Tuning a minibinder against the nucleoid-associated protein GX411_07970

Target sequence, from the FCB group protein (possibly a single domain of it): MKQALEQAQRMQQGLVRIQEELAGARVEGSAGGLKATVTGQGELVGISIPPEALEGADPDLLEDMILAAVRDAVEKSRELQAARMRDLGMPSLGGLL

Starting binder, 93 residues: SPEFRRTIEAILSLVPDLSPEAAVGKARLKELLVEAHAAGVDMRKFGPFVGFYVELSQKGKDGDEEARRKAEKHRRKLADDVRADIERERAAQ

This is the structural model for those sequences.
């Protein structure tokens, strides 16, 4: 009983540290030269649009490209999260979610 | 220009012919891009969107059906924009 509680507390503290480190990390995704930047937790913090894409562009095309770049960044942030879980010896936690 | 045509052909060769309809649409987009360049349209603005079309088409080849559907939607909208620019450029001349 006491050992299980201590192990649970250590795992919780390790997860808090991973989340703090991920909040400081930056991950970039792209589509057609458009860039999106998210934190390691997947929070969108930046978009960079190539200037030529703004000239006379159909908004639907630009919007699809933005969504694709953001999705790419979020997927990469999830990969970073999984790698950090593996580095802490917790690879199966992703499988439980 | 023959150089522009060769460049566009090389880029669009990266787009798989996943259906007869997709192959026809790709060929039409190619000819519109060549026509726009010959008409004097500023082609710089189409670069990112052609690149995105190639990227989406590659994902669709790999089994991503959403990417495949978006590639076709994107190609059609891009063709419409290129055609509109050709018309604007010719009207200004």
């Amino acid at each position: 009983m006491k050992q299980a509680l201590e192990q649970a507390q250590r795992m919780q503290q390790g997860l808090v540290r991973i989340q703090e480190e991920l909040a400081g990390a930056r991950v970039e995704g792209s589509a057609g030269g458009l860039k999106a930047t998210v934190t390691g937790q997947g929070e969108l913090v930046g978009i960079s649009i190539p200037p030529e894409a703004l000239e006379g562009a159909d908004p639907d095309l630009l919007e699809d490209m933005i969504l694709a770049a953001v999705r790419d960044a979020v997927e990469k942030s999830r990969e970073l999260q999984a790698a950090r879980m593996r580095d802490l010896g917790m690879p199966s936690l992703g499988g439980l979610l | 220009s023959p150089e522009f045509r060769r460049t566009i052909e090389a880029i669009l060769s990266l787009v798989p012919d996943l259906s007869p309809e997709a192959a026809v649409g790709k060929a039409r987009l190619k000819e519109l891009l060549v026509e726009a360049h010959a008409a004097g349209v500023d082609m710089r603005k189409f670069g990112p969107f052609v690149g995105f079309y190639v990227e989406l088409s590659q994902k669709g080849k790999d089994g991503d059906e959403e990417a495949r559907r978006k590639a076709e939607k994107h190609r059609r909208k891009l063709a419409d924009d290129v055609r509109a620019d050709i018309e604007r450029e010719r009207a200004a001349q």

The site on the target combined a nonpolar patch (A31, A53, L61, M65, A68) and the loop residue G32 with a mostly acidic border (E52, E55, D58, D60, D64) and the basic R71. The binder faced it with helices 3 and 4. All structures here were computed, and every effect on binding is a prediction rather than a measurement. Each mutant was built on the best design so far, the incumbent, and compared with it.

The first mutant carried E55D. The binder's E55 had hydrogen-bonded to the backbone of target G32. By the model, the mutant was less likely to bind, and it was dropped. It had no reliable pose to inspect, but aspartate is one methylene shorter than glutamate and may have fallen short of the loop.

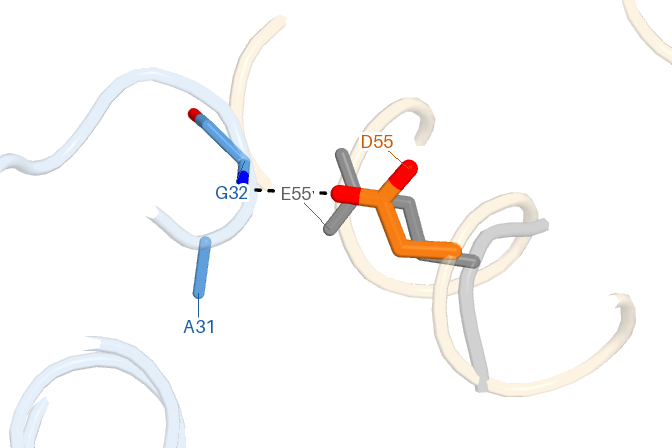
E55D near target A31 and G32, with the old side chain in gray, the new one in orange and target residues in blue. These views use one predicted model apiece and draw its polar contacts as dashes; some don't hold up in repeat predictions, and the text doesn't count them.

F49L and L78I were tested together. Binder F49 had rested against target A53, A57, L61 and M65, while L78 grazed L61. The predicted chance of binding hardly moved, and the incumbent stayed. L49 touched only target L61, and I78 made no lasting contact. Elsewhere, binder K70 gained a salt bridge to target D64 and P48 lost touch with M65. The phenylalanine's broad contact was apparently dispensable, or its loss was offset.

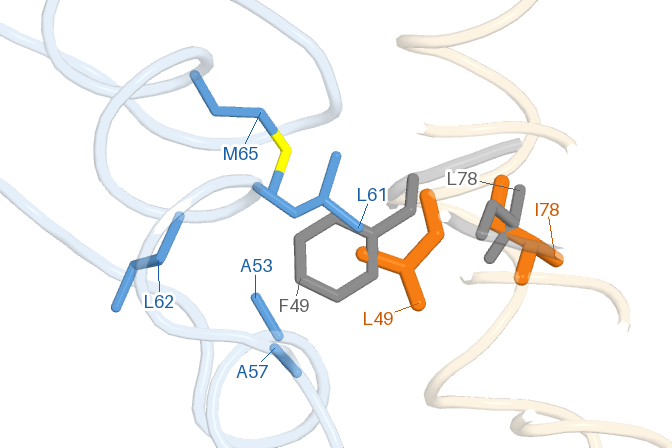
F49L and L78I beside target A53, A57, L61, L62 and M65.

K73A removed a binder lysine that formed a salt bridge with target D64. The model found this mutant about as likely to bind, and it was not adopted. The bridge may have contributed little, although an uncertain pose left that reading tentative.

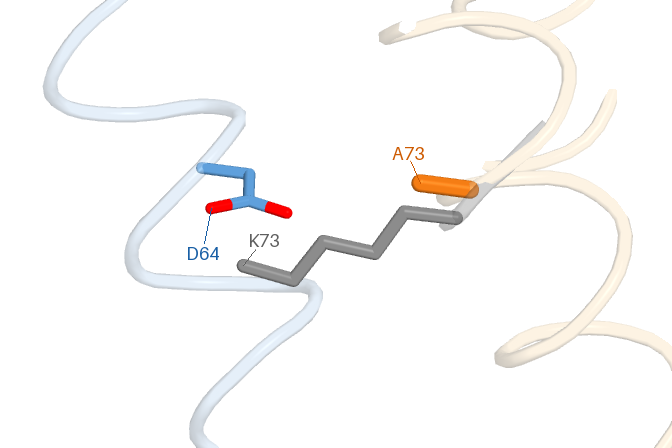
K73A opposite target D64.

The next mutant combined K45I, F49Y and E55S. Binder K45 had lain against target E55, F49 against the nonpolar patch, and E55 against the G32 backbone. Binding became less likely in the model, and the set was discarded. No dependable pose emerged. Serine's short reach, tyrosine's added hydroxyl or the missing lysine charge could each have been responsible.

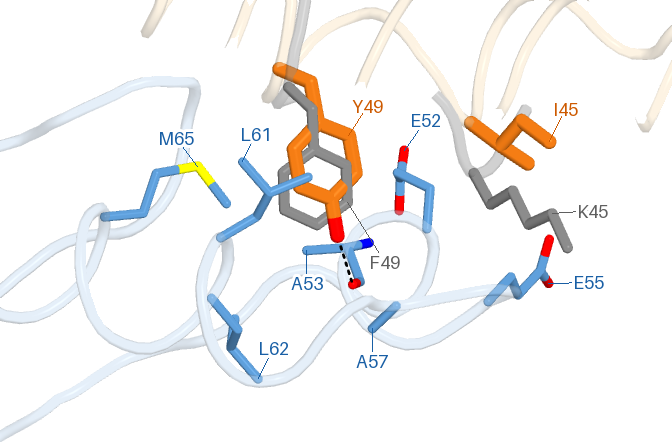
F49Y and K45I among target E52, A53, E55, A57, L61 and M65.

K45L, E66Q and L78A followed. Besides the contact of K45 with target E55, these binder positions had offered only light touches, E66 on target R71 and L78 on L61. This mutant was rejected as less likely to bind, by the model. Its placement was unresolved, but two substitutions had removed charges complementary to the neighboring target residues, a plausible cost.

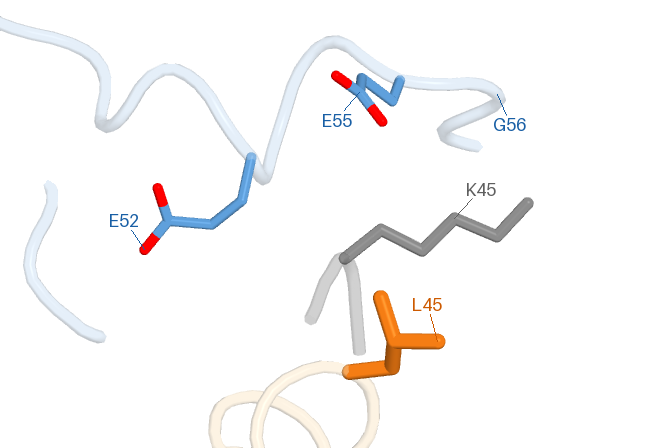
K45L, laid onto the incumbent's pose, near target E52, E55 and G56.

Another mutant paired E66K with K77F. Binder E66 had brushed target R71, while K77 lay against D60 and L61 and formed a salt bridge with D60. The model rated it less likely to bind than the incumbent, which remained. Without a trustworthy pose, charge offered the simplest inference: a lysine now sat near an arginine, and an aspartate had lost its partner.

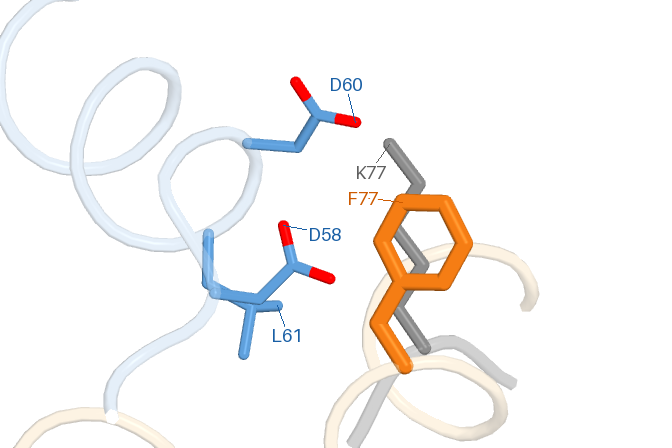
K77F beside target D58, D60 and L61.

F49A cut back to a methyl group the binder ring that touched target A53, A57, L61 and M65. The mutant was far more likely to bind, by the model, and became the incumbent. A49 only skimmed target L61, but binder F52 now reached L61, E55 settled against A31, and K70 met D64. Binder K77 lost its bridge to D60 and its contact with L61. The ring had probably kept its neighbors from seating well, and leucine may still have been too bulky to relieve this.

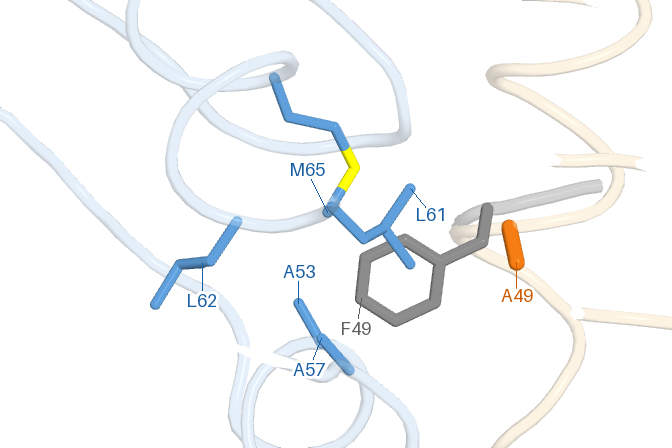
F49A facing target A53, A57, L61, L62 and M65.

K45E, P48R and F52N were then introduced together. Binder K45 had touched target E55, P48 had fitted against E52, A53 and M65, and F52 had covered A31, L61, D64, M65 and A68. Predicted binding became far less likely, and none was kept. The model could not place this mutant with confidence. Polar groups on the nonpolar patch and an acid beside target E55 were all possible causes.

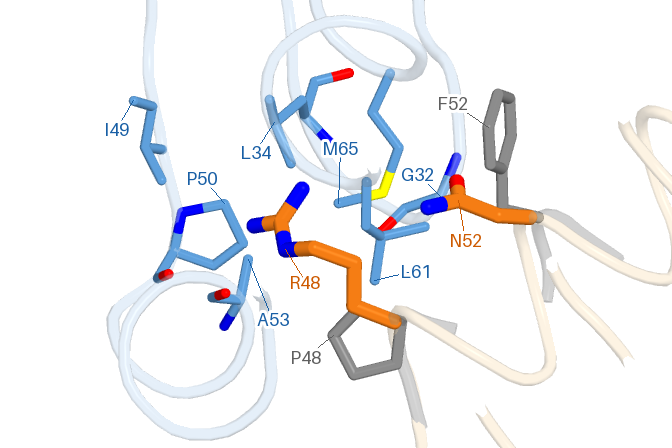
P48R and F52N, laid onto the incumbent's pose, near target G32, L34, I49, P50, A53, L61 and M65.

V24A in helix 2, with G60A and D62A in helix 3, altered binder residues that had no persistent contact with the target. The model judged the mutant more likely to bind, so it took over as the incumbent. The alanines also stayed clear of the target, and the only addition was binder H74 against target D60. Contacts explained little here. Alanine favors helices and may have steadied the fold, but no single substitution could be credited.

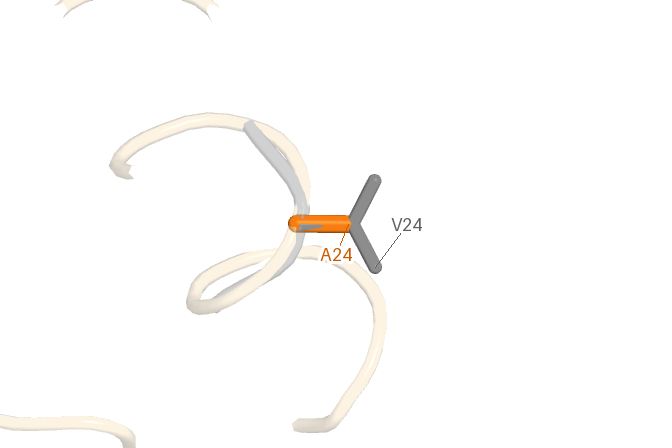
V24A, with no target residue close enough to be drawn.

The following mutant carried R44V, F52L and E55N. Binder R44 had grazed target E52, F52 had spanned the nonpolar patch, and E55 had touched A31 while bonding to G32. It was far less likely to bind, by the model, and was set aside. No firm pose was found. Leucine covers less surface than phenylalanine and asparagine reaches less far than glutamate, so two anchors may have loosened at once.

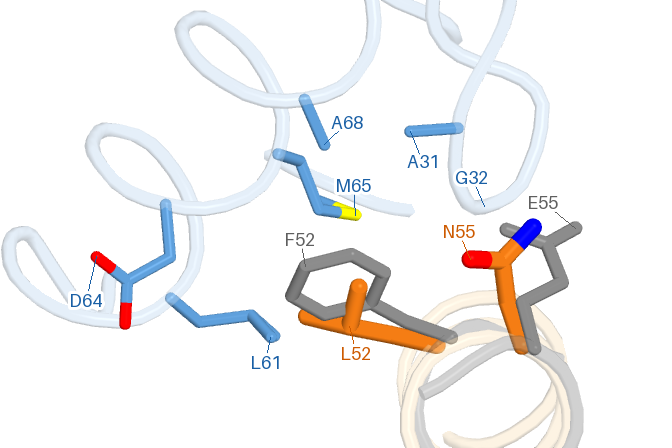
F52L and E55N, laid onto the incumbent's pose, near target A31, G32, L61, D64, M65 and A68.

G47S and K61E changed two residues of the binder's helix 3, neither in regular contact with the target. Binding was more likely in the model, and this mutant became the incumbent. Neither new side chain engaged the target, so the contacts did not account for the gain. Replacing a flexible glycine or shifting the helix's charge may have helped indirectly.

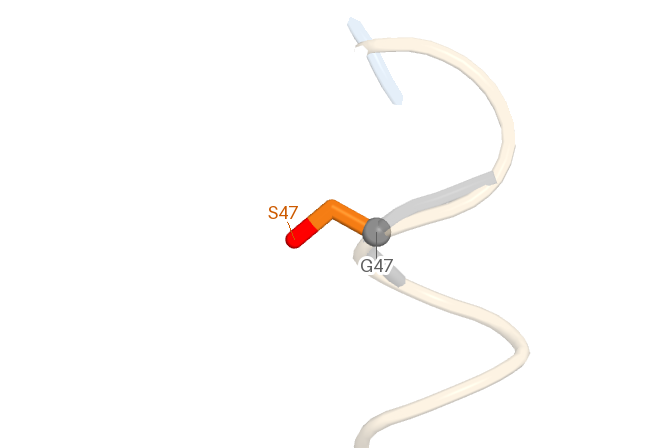
G47S, with no target residue near enough to appear.

A49K lengthened the binder side chain that lightly touched target L61. The model made this mutant less likely to bind, and alanine was retained. K49 pressed against L61, but binder P48 lost target M65, and H74 no longer nestled against D64. As with phenylalanine, a larger residue here seemed to gain contact at its neighbors' expense.

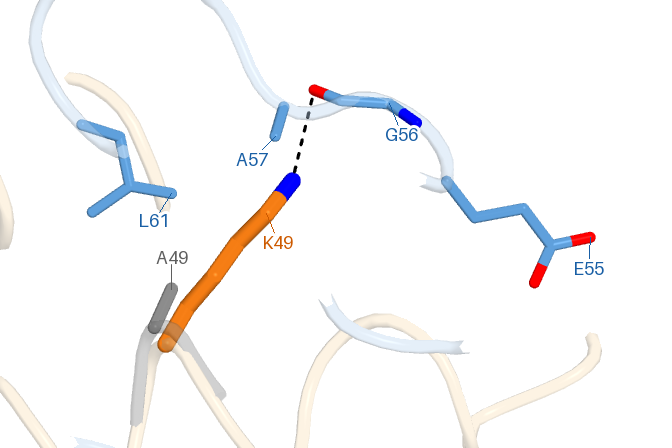
A49K near target E55, G56, A57 and L61.

E66R, K70L and K77R came next. In the incumbent, binder E66 formed a salt bridge with target R71, K70 formed one with D64 while lying near R71, and K77 just reached D58. The mutant was far less likely to bind, by the model, and was abandoned. R77 bridged to target D58 and D60, and K45 met G56. However, R66 put positive charge against R71, L70 scarcely reached D64, and binder E55 slipped off A31. The new bridges apparently could not repay these losses.

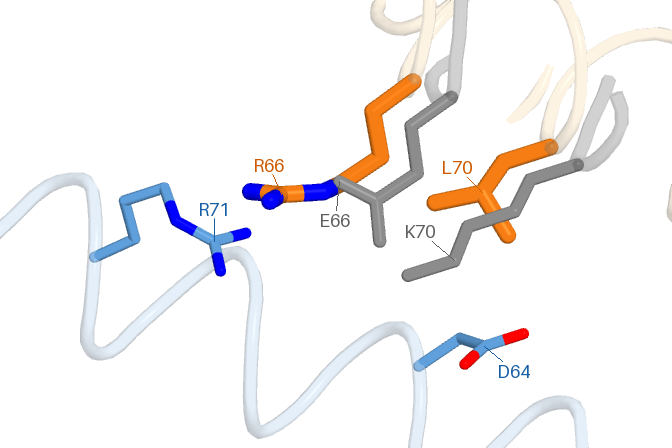
K70L and E66R opposite target D64 and R71.

F52E replaced the binder ring lying across target A31, L61, D64, M65 and A68. Modelled binding became far less likely, and the incumbent stood. There was no credible pose, but this substitution was made alone, so the loss belonged to position 52. A carboxylate would be costly to bury on nonpolar surface and would be repelled by target D64.

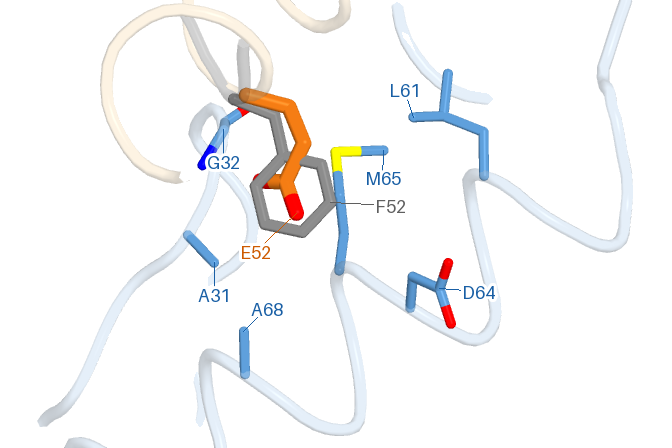
F52E, laid onto the incumbent's pose, among target A31, G32, L61, D64, M65 and A68.

R44E, K45I and E55G were combined. Binder R44 and K45 had touched target E52 and E55 respectively, and binder E55 had engaged A31 and G32. The model turned this mutant down as far less likely to bind, and gave it no settled pose. It had lost positive charge beside the acidic border, along with the side chain that reached the loop, and either could have mattered.

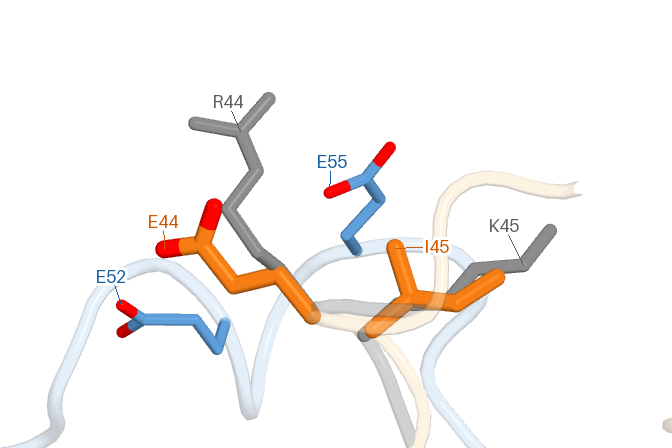
K45I and R44E, laid onto the incumbent's pose, near target E52 and E55.

P48I exchanged the binder proline that sat against target E52, A53 and M65. By the model, binding was less likely, so proline stayed. Isoleucine touched the same residues, and binder K77 gained a bridge to target D58, but D42 and K45 both drew away from target E55. The branched side chain, or the loss of proline's backbone constraint, may have shifted this end of the helix.

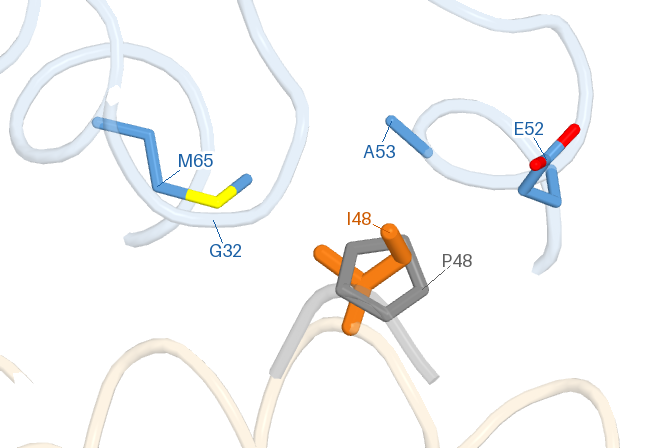
P48I beside target G32, E52, A53 and M65.

D42Y, R44W and K45R formed another mutant. Binder D42 had sat near the like charge of target E55, R44 had brushed E52, and K45 had leaned on E55. This design was far less likely to bind, by the model, and was not kept. Yet W44 lay against target E52 and hydrogen-bonded to it, R45 bonded to the E55 backbone, and Y42 removed the charge repulsion. These seemingly favorable contacts left the result unexplained.

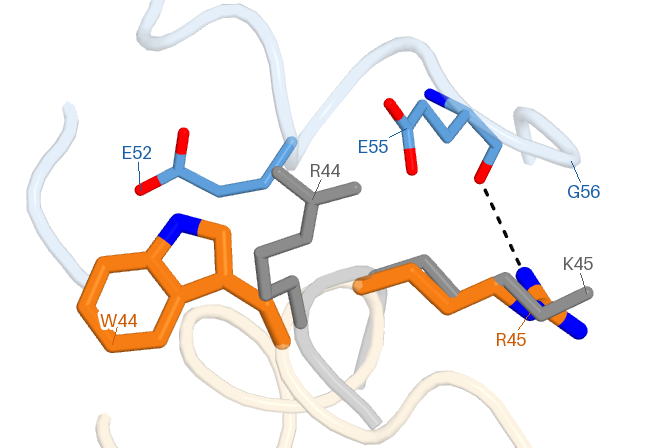
K45R and R44W near target E52, E55 and G56.

R44H, K70S and H74Y were also tried together. Binder R44 had grazed target E52, K70 had bridged to D64, and H74 had touched L61 and D64, hydrogen-bonding to the latter. The model found the mutant far less likely to bind, and the incumbent was unchanged. The pose was unreliable, but disturbing two partners of target D64 at once was a plausible cause.

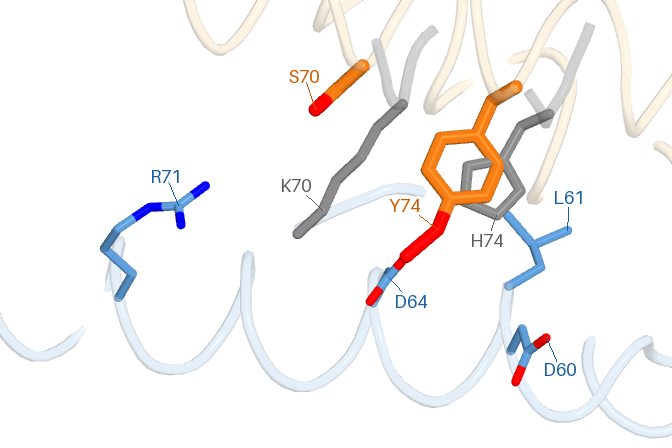
H74Y and K70S beside target D60, L61, D64 and R71.

The best design overall carried V24A, G47S, F49A, G60A, K61E and D62A. By the model, it was far more likely to bind than the starting design, and its interface was predicted with confidence.

Final sequence: SPEFRRTIEAILSLVPDLSPEAAAGKARLKELLVEAHAAGVDMRKFSPAVGFYVELSQKAEAGDEEARRKAEKHRRKLADDVRADIERERAAQ

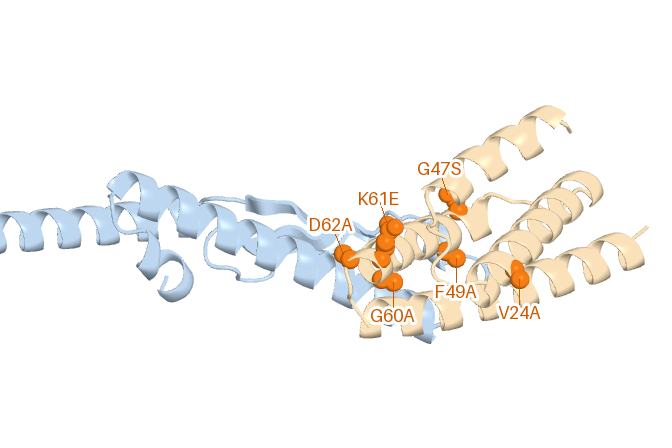
The final complex, with the target in pale blue, the binder in pale orange and side chains that differ from the start as orange spheres.

For this target, the predictions favored a nonpolar center on the binder: phenylalanine at 52 across target A31, L61, M65 and A68, proline at 48 against A53 and M65, and a small alanine at 49 to leave them room. Around it, they favored a full-length glutamate at binder position 55 to reach the G32 backbone. Less certainly, since these changed only in groups, they favored binder K45 beside target E55, E66 opposite R71, and K70 and H74 around D64. Binder K73 also paired with D64 but seemed less important, and substitutions away from the interface helped for unclear reasons. The features to avoid were bulk at binder position 49, an acid at 52, a shortened side chain at 55 and, probably, positive charge at 66. Extra contacts alone did not make predicted binding more likely.